Scientist: The target is Copper(I)-binding protein: MRRPAAAAAVLASVTVLAACSSSNASSSPDASSPDEAAQGRPRLSVSGAYVPEPPLADLAAGYLTIANTGTKADRLTSVTSDIAAEVAMHRTTSDGAMKHEKELPVPAAGRLTLRVGGLHLMLMDLKRRPRTGDTVTFVLHFAASAPISVKAPVKPATYRPDQ

The starting minibinder is: DDDDDERRRRRRRLRRIREEMERRFRAFREEYADTFSPEQLNVIKEYFEFVFDRFKNADDLNEQGIQNAIDQIFTFFNNKFHKRDDDD

The predicted pose of the binder on its target:
Amino acid sequence: MRRPAAAAAVLASVTVLAACSSSNASSSPDASSPDEAAQGRPRLSVSGAYVPEPPLADLAAGYLTIANTGTKADRLTSVTSDIAAEVAMHRTTSDGAMKHEKELPVPAAGRLTLRVGGLHLMLMDLKRRPRTGDTVTFVLHFAASAPISVKAPVKPATYRPDQ
Amino acid sequence: DDDDDERRRRRRRLRRIREEMERRFRAFREEYADTFSPEQLNVIKEYFEFVFDRFKNADDLNEQGIQNAIDQIFTFFNNKFHKRDDDD
């Protein structure tokens, strides 16, 4: 009578074969599978960030695009910047007025685009006046993703991104 | 009550300030229609809206401050667009 009757080896052998074929590949659908988690979440990247050189010393606009290649939507919930005491998200309405947006959706398999005449960042109470050639840092905060830090070049006030 | 009356007076002032800002933008657009593209005029209008949004949230409304900011915006863009476009 031996502890090797626990012939865990035999049990382990059966487990290894069965486990390889059946259980682990399929039975743990949750956090253990990186591929499944990656497919079931937002996958965000930021491009085209810039700040036009402002005509005023204390107020500037900011623009960028957030792409989401993931299968789940996210939301941009806030933005901070190294040069501003406050950053707000606004939408220009069809009549030209501005509306504060508490958060902005980043659709699954889609993008959120901030551009002149549409959605934008408003940088308020600037700590320094941005000038062409400077760099501004934005930190973007999301409901379902880690924050993203991006460096935005300051462009001439007349700058038009490629259409 | 007193708070309601103050809010109504504030709204009337804000409406007047906005109407003047819009009048000045329309006059600028008419005067410079051959100078600025519609897109450039939209950029200028967006800065007008930024200025108004800041002032509507301030404790003390400063009507002269808004008009001065509009003057700065006009001057800034005239200098940038005219220098960039040598042709009228």
């Amino acid at each position: 009578m031996r502890r090797p009757a626990a012939a865990a080896a035999v049990l382990a052998s059966v487990t290894v074969l069965a486990a390889c074929s059946s259980s682990n590949a399929s039975s743990s659908p949750d956090a253990s599978s990186p591929d499944e988690a990656a497919q079931g979440r937002p996958r965000l990247s930021v491009s085209g960030a810039y700040v036009p050189e402002p005509p005023l010393a204390d107020l500037a606009a900011g623009y960028l695009t957030i792409a989401n290649t993931g299968t789940k939507a996210d939301r941009l919930t806030s933005v901070t910047s190294d040069i501003a005491a406050e950053v707000a998200m606004h939408r220009t309405t069809s009549d030209g007025a501005m509306k504060h947006e508490k958060e902005l959706p980043v659709p699954a398999a889609g993008r959120l685009t901030l551009r002149v005449g549409g959605l934008h960042l408003m940088l308020m109470d600037l700590k320094r006046r941005p000038r062409t050639g400077d760099t501004v840092t934005f930190v973007l905060h999301f409901a379902a993703s880690a924050p993203i830090s991006v460096k935005a070049p300051v462009k001439p006030a007349t700058y038009r991104p490629d259409q | 009550d007193d708070d309601d009356d103050e809010r109504r007076r504030r709204r009337r002032r804000l409406r007047r300030i906005r109407e003047e800002m819009e009048r000045r933008f329309r006059a600028f657009r008419e005067e410079y229609a051959d100078t600025f593209s519609p897109e450039q005029l939209n950029v200028i209008k967006e800065y007008f809206e930024f200025v108004f949004d800041r002032f509507k949230n301030a404790d003390d409304l400063n009507e002269q401050g808004i008009q001065n900011a509009i003057d700065q915006i006009f001057t800034f863009f005239n200098n940038k667009f005219h220098k960039r476009d040598d042709d009228d």

All structures and binding outcomes here are computed, not measured.

The first round makes the binder replacements E46H and E49D. Is that a stronger binder, a weaker one, or no change?

Colleague: Stronger, by prediction, so this becomes the working design. Both sit in helix 2. E46 hydrogen-bonds to the target's Y63 and G117 backbone, whereas H46 lies against T92 and M98 and bonds to the G96 backbone. The shorter D49 lets go of the target's G96 and M98. Less charge beside that methionine may help, but neither replacement can be credited alone.

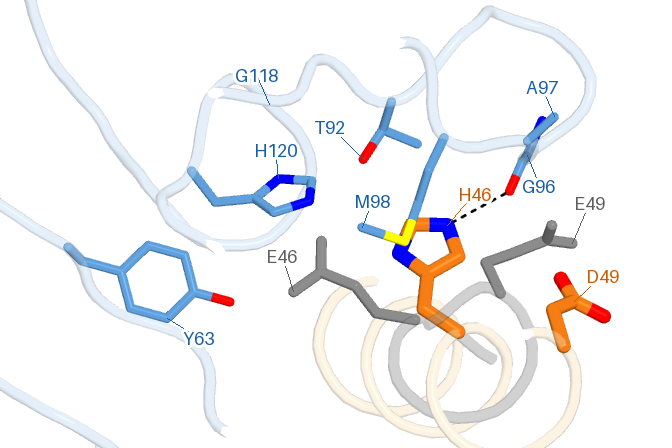
E46H and E49D near target Y63, T92, G96 and M98, with old side chains gray, new ones orange and target residues blue. Dashes in these pictures mark polar contacts in a single prediction; only those that persist from model to model count as bonds in the text.

Scientist: Does a variant with F36E, E39R and K80L retain, exceed or fall short of the working design's binding?

Colleague: It is predicted to fall short. The binder's loop residue F36 rests on the target's A157 and T158, which E36 does not hold. R39 brings positive charge near the target's R160, and L80 cannot keep K80's salt bridge to target E53. The binder also repositions, and any of these changes could contribute.

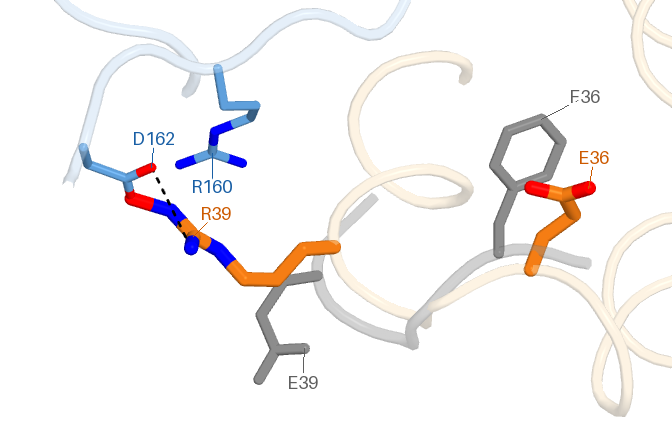
E39R and F36E near target R160 and D162, with the old binder laid onto the new pose.

Scientist: Suppose someone swaps in F50M. Is that an upgrade?

Colleague: Yes, a predicted upgrade, and it carries forward. In helix 2, F50 touches only the target's L59. With the binder settling differently, M50 reaches L59, A60, A61, M98 and M122. A flexible, greasy chain probably fits this nonpolar strand surface better than a rigid ring.

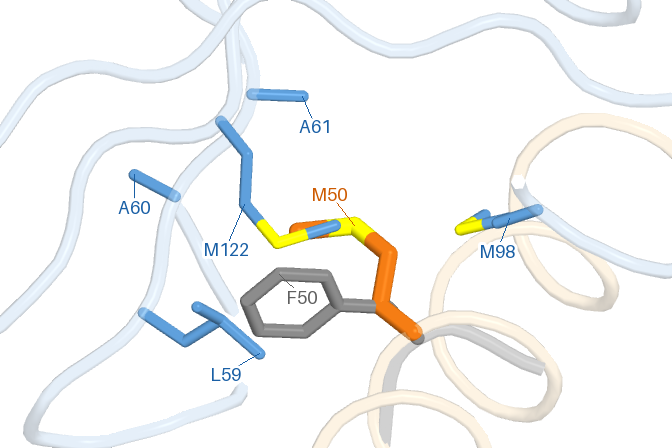
F50M among target L59, A60, A61, M98 and M122, with the old binder laid onto the new pose.

Scientist: What would you anticipate from M21I with D53Y?

Colleague: Essentially no change in predicted binding, so the working design stays. Binder position 21, in helix 1, has no lasting hold on the target with either residue. In helix 2, Y53 leans on the target's M98 just as D53 does.

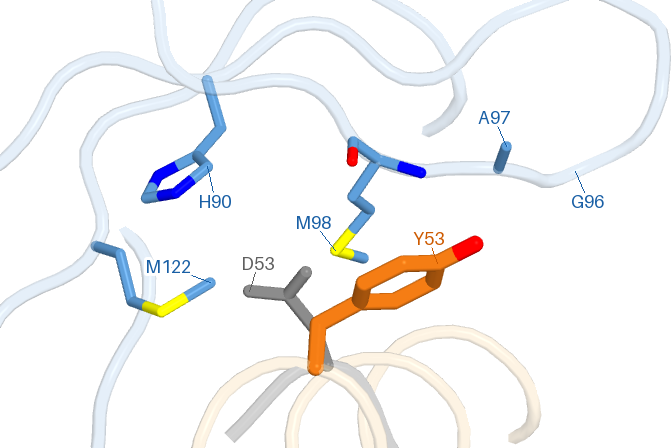
D53Y near target H90, M98 and M122.

Scientist: Does D53Y alone damage the interface?

Colleague: No, predicted binding holds about level, and the replacement is not kept. This time the tyrosine hydrogen-bonds to the target's H90 and lies against H90, M98 and M122. However, the binder's F36 and I44 lose target T158, and its H46 loses M98, which may offset the gain.

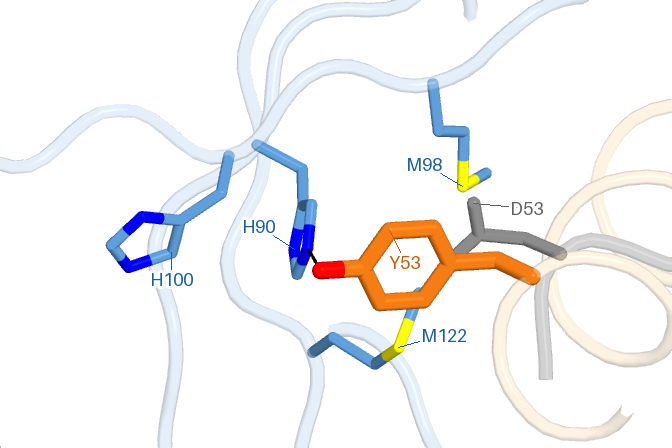
D53Y beside target H90, M98, H100 and M122.

Scientist: Is a variant with M21I, F77Y and K80A predicted to be the better binder?

Colleague: No, it is predicted worse. Position 21 still stays clear of the target. In helix 3, Y77 keeps F77's contacts with target P55 and A157 but loses T158. A80 merely grazes T158 and gives up the salt bridge to target E53. That bridge also disappears with K80L, which suggests it matters, though neither round isolates it.

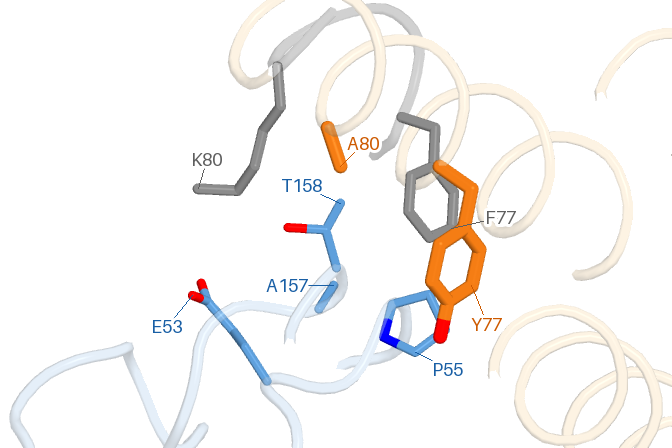
F77Y and K80A near target E53, P55, A157 and T158.

Scientist: Where do E39P, Y47N and D53Y together belong: stronger, weaker or unchanged?

Colleague: Stronger in the predictions, and all three helix 2 replacements enter the working design. P39 stays against the target's R160. N47 keeps target P55 but drops Y47's hydrogen bond to the A157 backbone. Y53 again bonds to target H90 and covers M98 and M122. Since D53Y alone is neutral, the gain presumably involves the others or the combination. Proline can suit the start of a helix, but the contacts don't settle the cause.

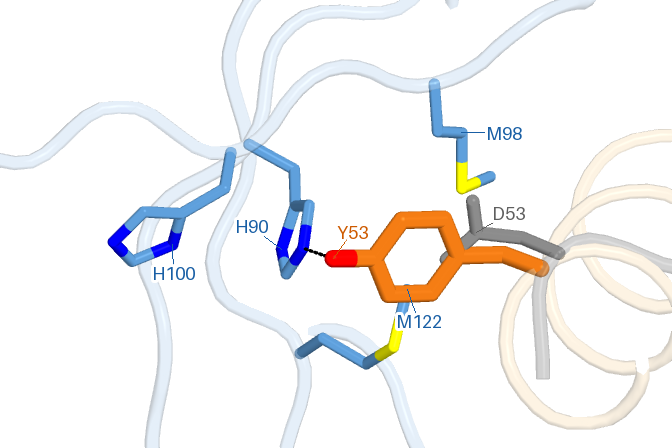
D53Y with target H90, M98, H100 and M122.

Scientist: With Q40R, Y53D and F77I, is binding retained, exceeded or reduced?

Colleague: Predicted binding falls far short, and the model cannot place the binder reliably. In the working design, Q40 touches target T158, Y53 engages H90, M98 and M122, and F77 covers P55, A157 and T158. Losing both rings could strip support from separate patches, while R40 may add charge near the target's R160. Earlier designs tolerate D53, so that reversal is unlikely to be the whole story.

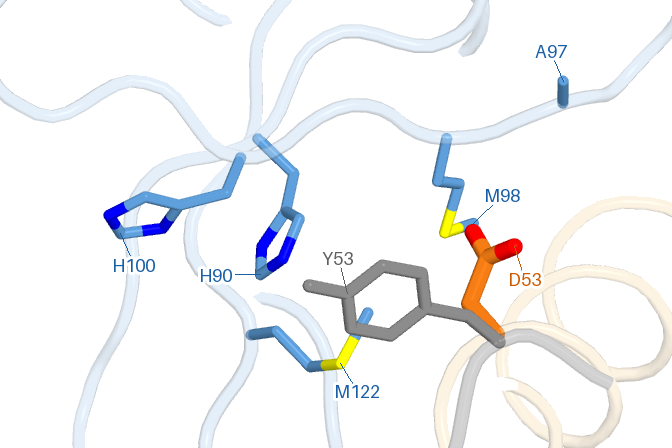
Y53D near target H90, M98 and M122, with the variant laid onto the earlier design's pose.

Scientist: Would swapping in K56V and Q72F be an upgrade?

Colleague: No, a large predicted downgrade, with no trustworthy arrangement of the complex. The binder's K56, in helix 2, only brushes target M98. Its Q72, in helix 3, rests on target L56 and hydrogen-bonds to the A57 backbone. Phenylalanine cannot make that bond, and valine is a poorer helix former than lysine, so either might be responsible.

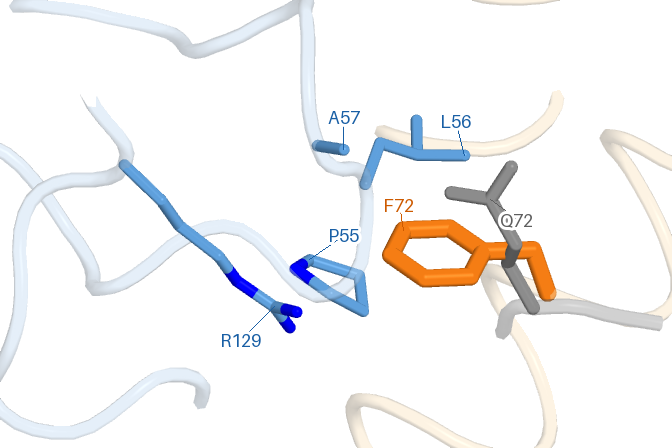
Q72F near target P55, L56 and A57, with the variant laid onto the earlier design's pose.

Scientist: What outcome do you expect from Q40L and I44V?

Colleague: A predicted decline. The binder's Q40 and I44, a turn apart in helix 2, both meet the target's T158, and neither L40 nor V44 keeps hold of it. Binder F36 and V43 lose it too. This end of the interface appears to loosen, despite new contacts with target L56, L59 and M98.

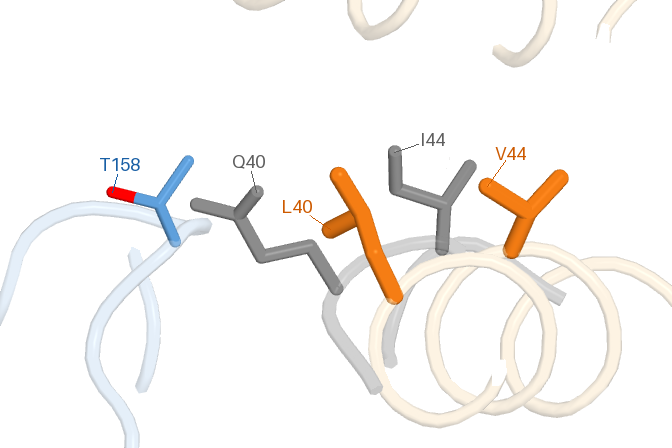
Q40L and I44V beside target T158.

Scientist: Do N47R, Q72R and F76Y harm the interface?

Colleague: Yes, predicted binding suffers badly, and the binder's placement becomes uncertain. In the working design, N47 meets target P55, Q72 holds L56 and A57, and helix 3's F76 lies across E53, P55 and A157. Long, charged arginines and an added hydroxyl may suit this largely nonpolar loop surface poorly, but their effects cannot be separated.

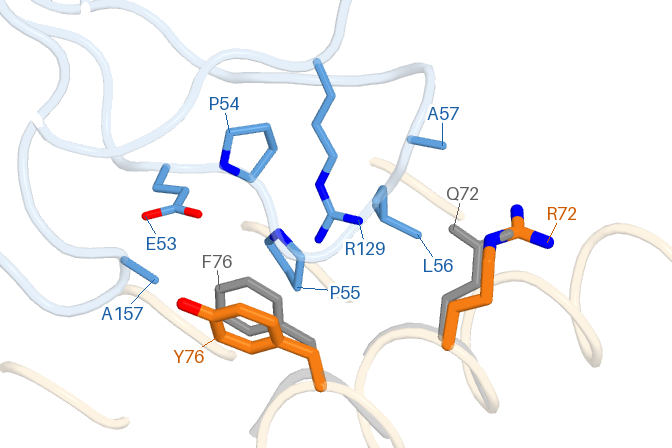
F76Y and Q72R near target E53, P55, L56, A57 and A157, with the variant laid onto the earlier design's pose.

Scientist: Is the D86R variant predicted to bind better?

Colleague: No, it is predicted comparable, and the working design stays. Position 86 lies in the binder's tail, where neither residue settles against the target. That probably explains why reversing the charge matters so little.

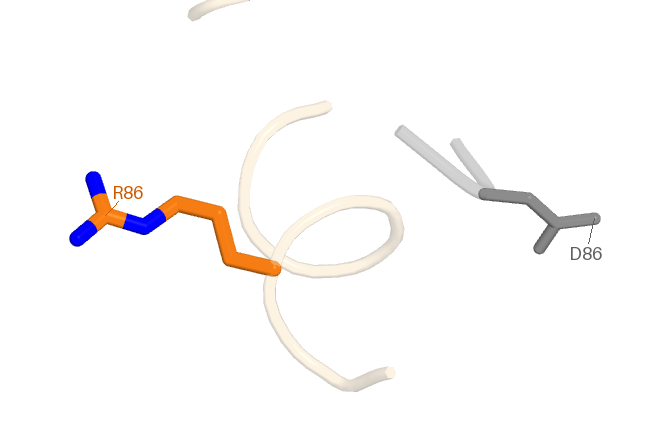
D86R, with the old binder laid onto the new pose and no target residue close enough to draw.

Scientist: How would you sort Q40M, N42V and Q72A: stronger, weaker or no change?

Colleague: Weaker, as modelled. M40 keeps the contact with target T158, although binder F36 and V43 lose theirs. Position 42, in helix 2, only skims target V116 either way. A72 hardly reaches target L56 and cannot make Q72's bond to the A57 backbone. That loss is a plausible contributor, though it is not isolated.

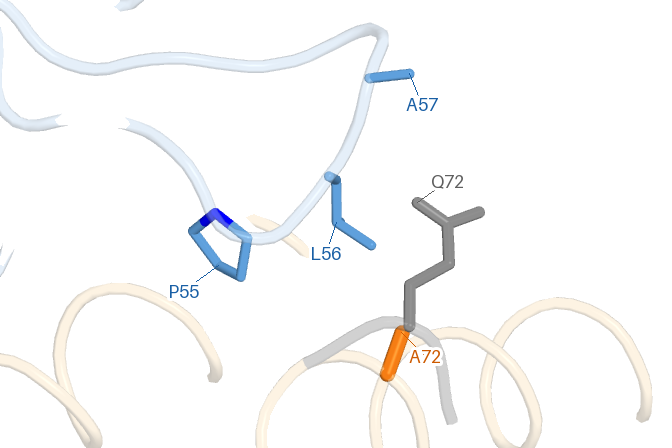
Q72A near target P55, L56 and A57.

Scientist: Do K45I and R54K together match, beat or trail the working design?

Colleague: They trail it in predicted binding. Both are in helix 2. Position 45 does not engage the target, and K54 preserves R54's salt bridge to target D58. Nearby, though, binder V51 loses target L56, and Q72 loses its bond to A57. Arginine may position this region better than lysine, but K45I could also act indirectly.

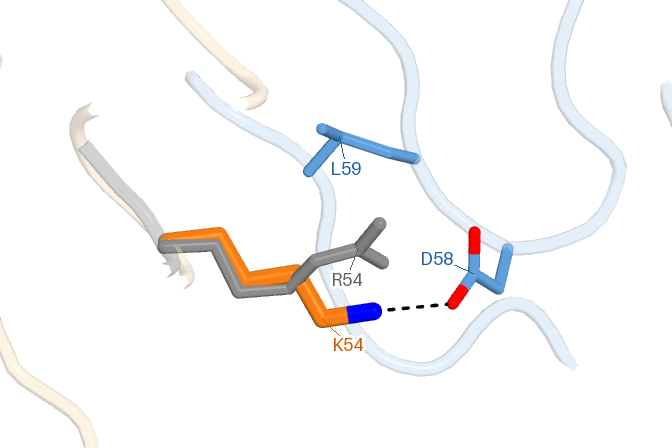
R54K beside target D58 and L59.

Scientist: Suppose we make Y53S and F76Y. An upgrade?

Colleague: No, a steep predicted downgrade. The small S53 retains target M98 but leaves H90 and M122. Y76 keeps target P55 and A157 but loses E53, and the binder's V51 and Q72 lose some grip on target L56 and A57. F76Y appears in both this and an earlier sharp drop, making its hydroxyl suspect, although it never comes alone.

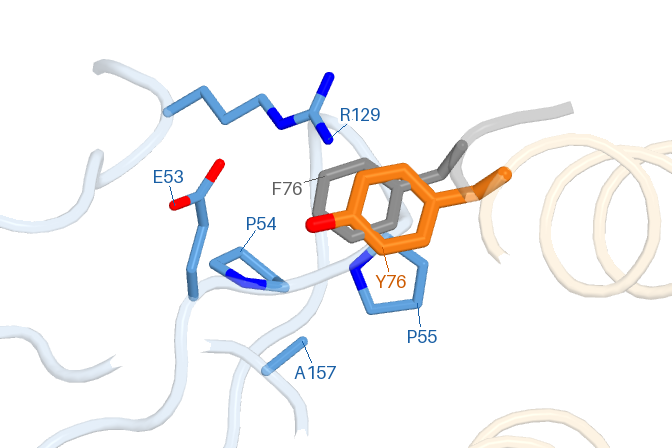
F76Y near target E53, P54, P55 and A157.

Scientist: What do you anticipate for R54Y?

Colleague: A decline in predicted binding. Y54 finds the target's L59 and M124 and hydrogen-bonds to D125. But it gives up the salt bridge to target D58, and binder Q72 again loses its bond to A57. The new contacts apparently don't compensate. Considering R54K as well, arginine's reach and shape may matter along with its charge.

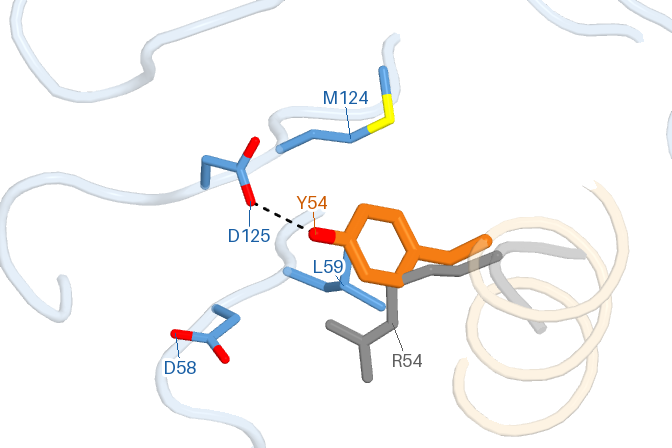
R54Y among target D58, L59, M124 and D125.

Scientist: Would P39D, M50S and Y53K damage the interface?

Colleague: Yes, predicted binding drops severely, leaving no dependable model of the complex. In the working design, P39 meets target R160, while M50 and Y53 cover the patch around M98 and M122. Serine is small and polar, and lysine is charged, so they probably replace that nonpolar cover poorly. The share due to P39D is unknown.

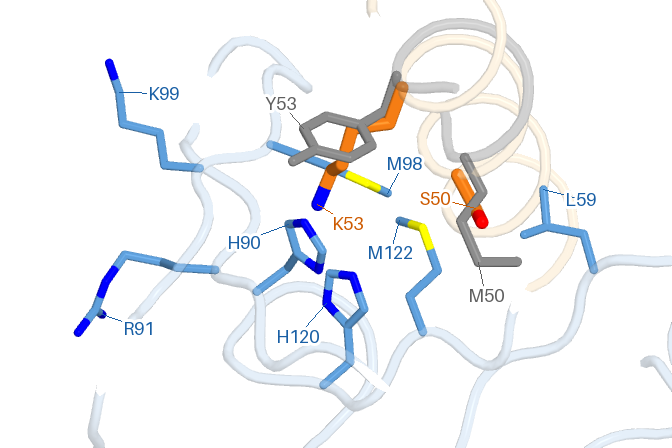
M50S and Y53K near target L59, H90, M98 and M122, with the variant laid onto the earlier design's pose.

Scientist: Which design comes out best overall?

Colleague: The one from round seven, carrying E39P, E46H, Y47N, E49D, F50M and D53Y. It is predicted to bind far better than the start, with a confidently modelled interface.

Its sequence is: DDDDDERRRRRRRLRRIREEMERRFRAFREEYADTFSPPQLNVIKHNFDMVFYRFKNADDLNEQGIQNAIDQIFTFFNNKFHKRDDDD

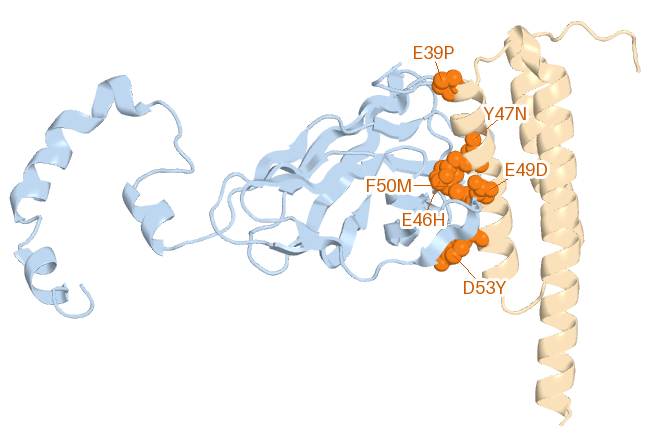
The final complex, with the target pale blue, the binder pale orange and side chains that differ from the start as orange spheres.

Scientist: What does this target want from a binder?

Colleague: The predictions favor a flexible, nonpolar side chain at binder position 50, against the target's L59, A60, A61, M98 and M122. Methionine there is the only replacement to improve predicted binding by itself. The binder's H46 and Y53 flank it with rings, though tyrosine alone brings no gain.

At the target's loop from E53 to D58, they favor the binder's nonpolar V51, I73, F76 and F77, with N47 beside target P55. Polar partners complete that patch: binder R54 for target D58, K80 for E53, and Q72 for the A57 backbone. Around target T158 and R160, they favor keeping binder F36, P39, Q40, V43 and I44.

They lean against small polar residues at binder position 50, positive charge near target R160, altering the phenylalanines at 76 and 77, and replacing Q72 or R54. Most of those warnings come from combined replacements, so individual blame is uncertain. R54Y stands alone, and it suggests that new contacts are not worth gaining at the cost of a well-placed salt bridge.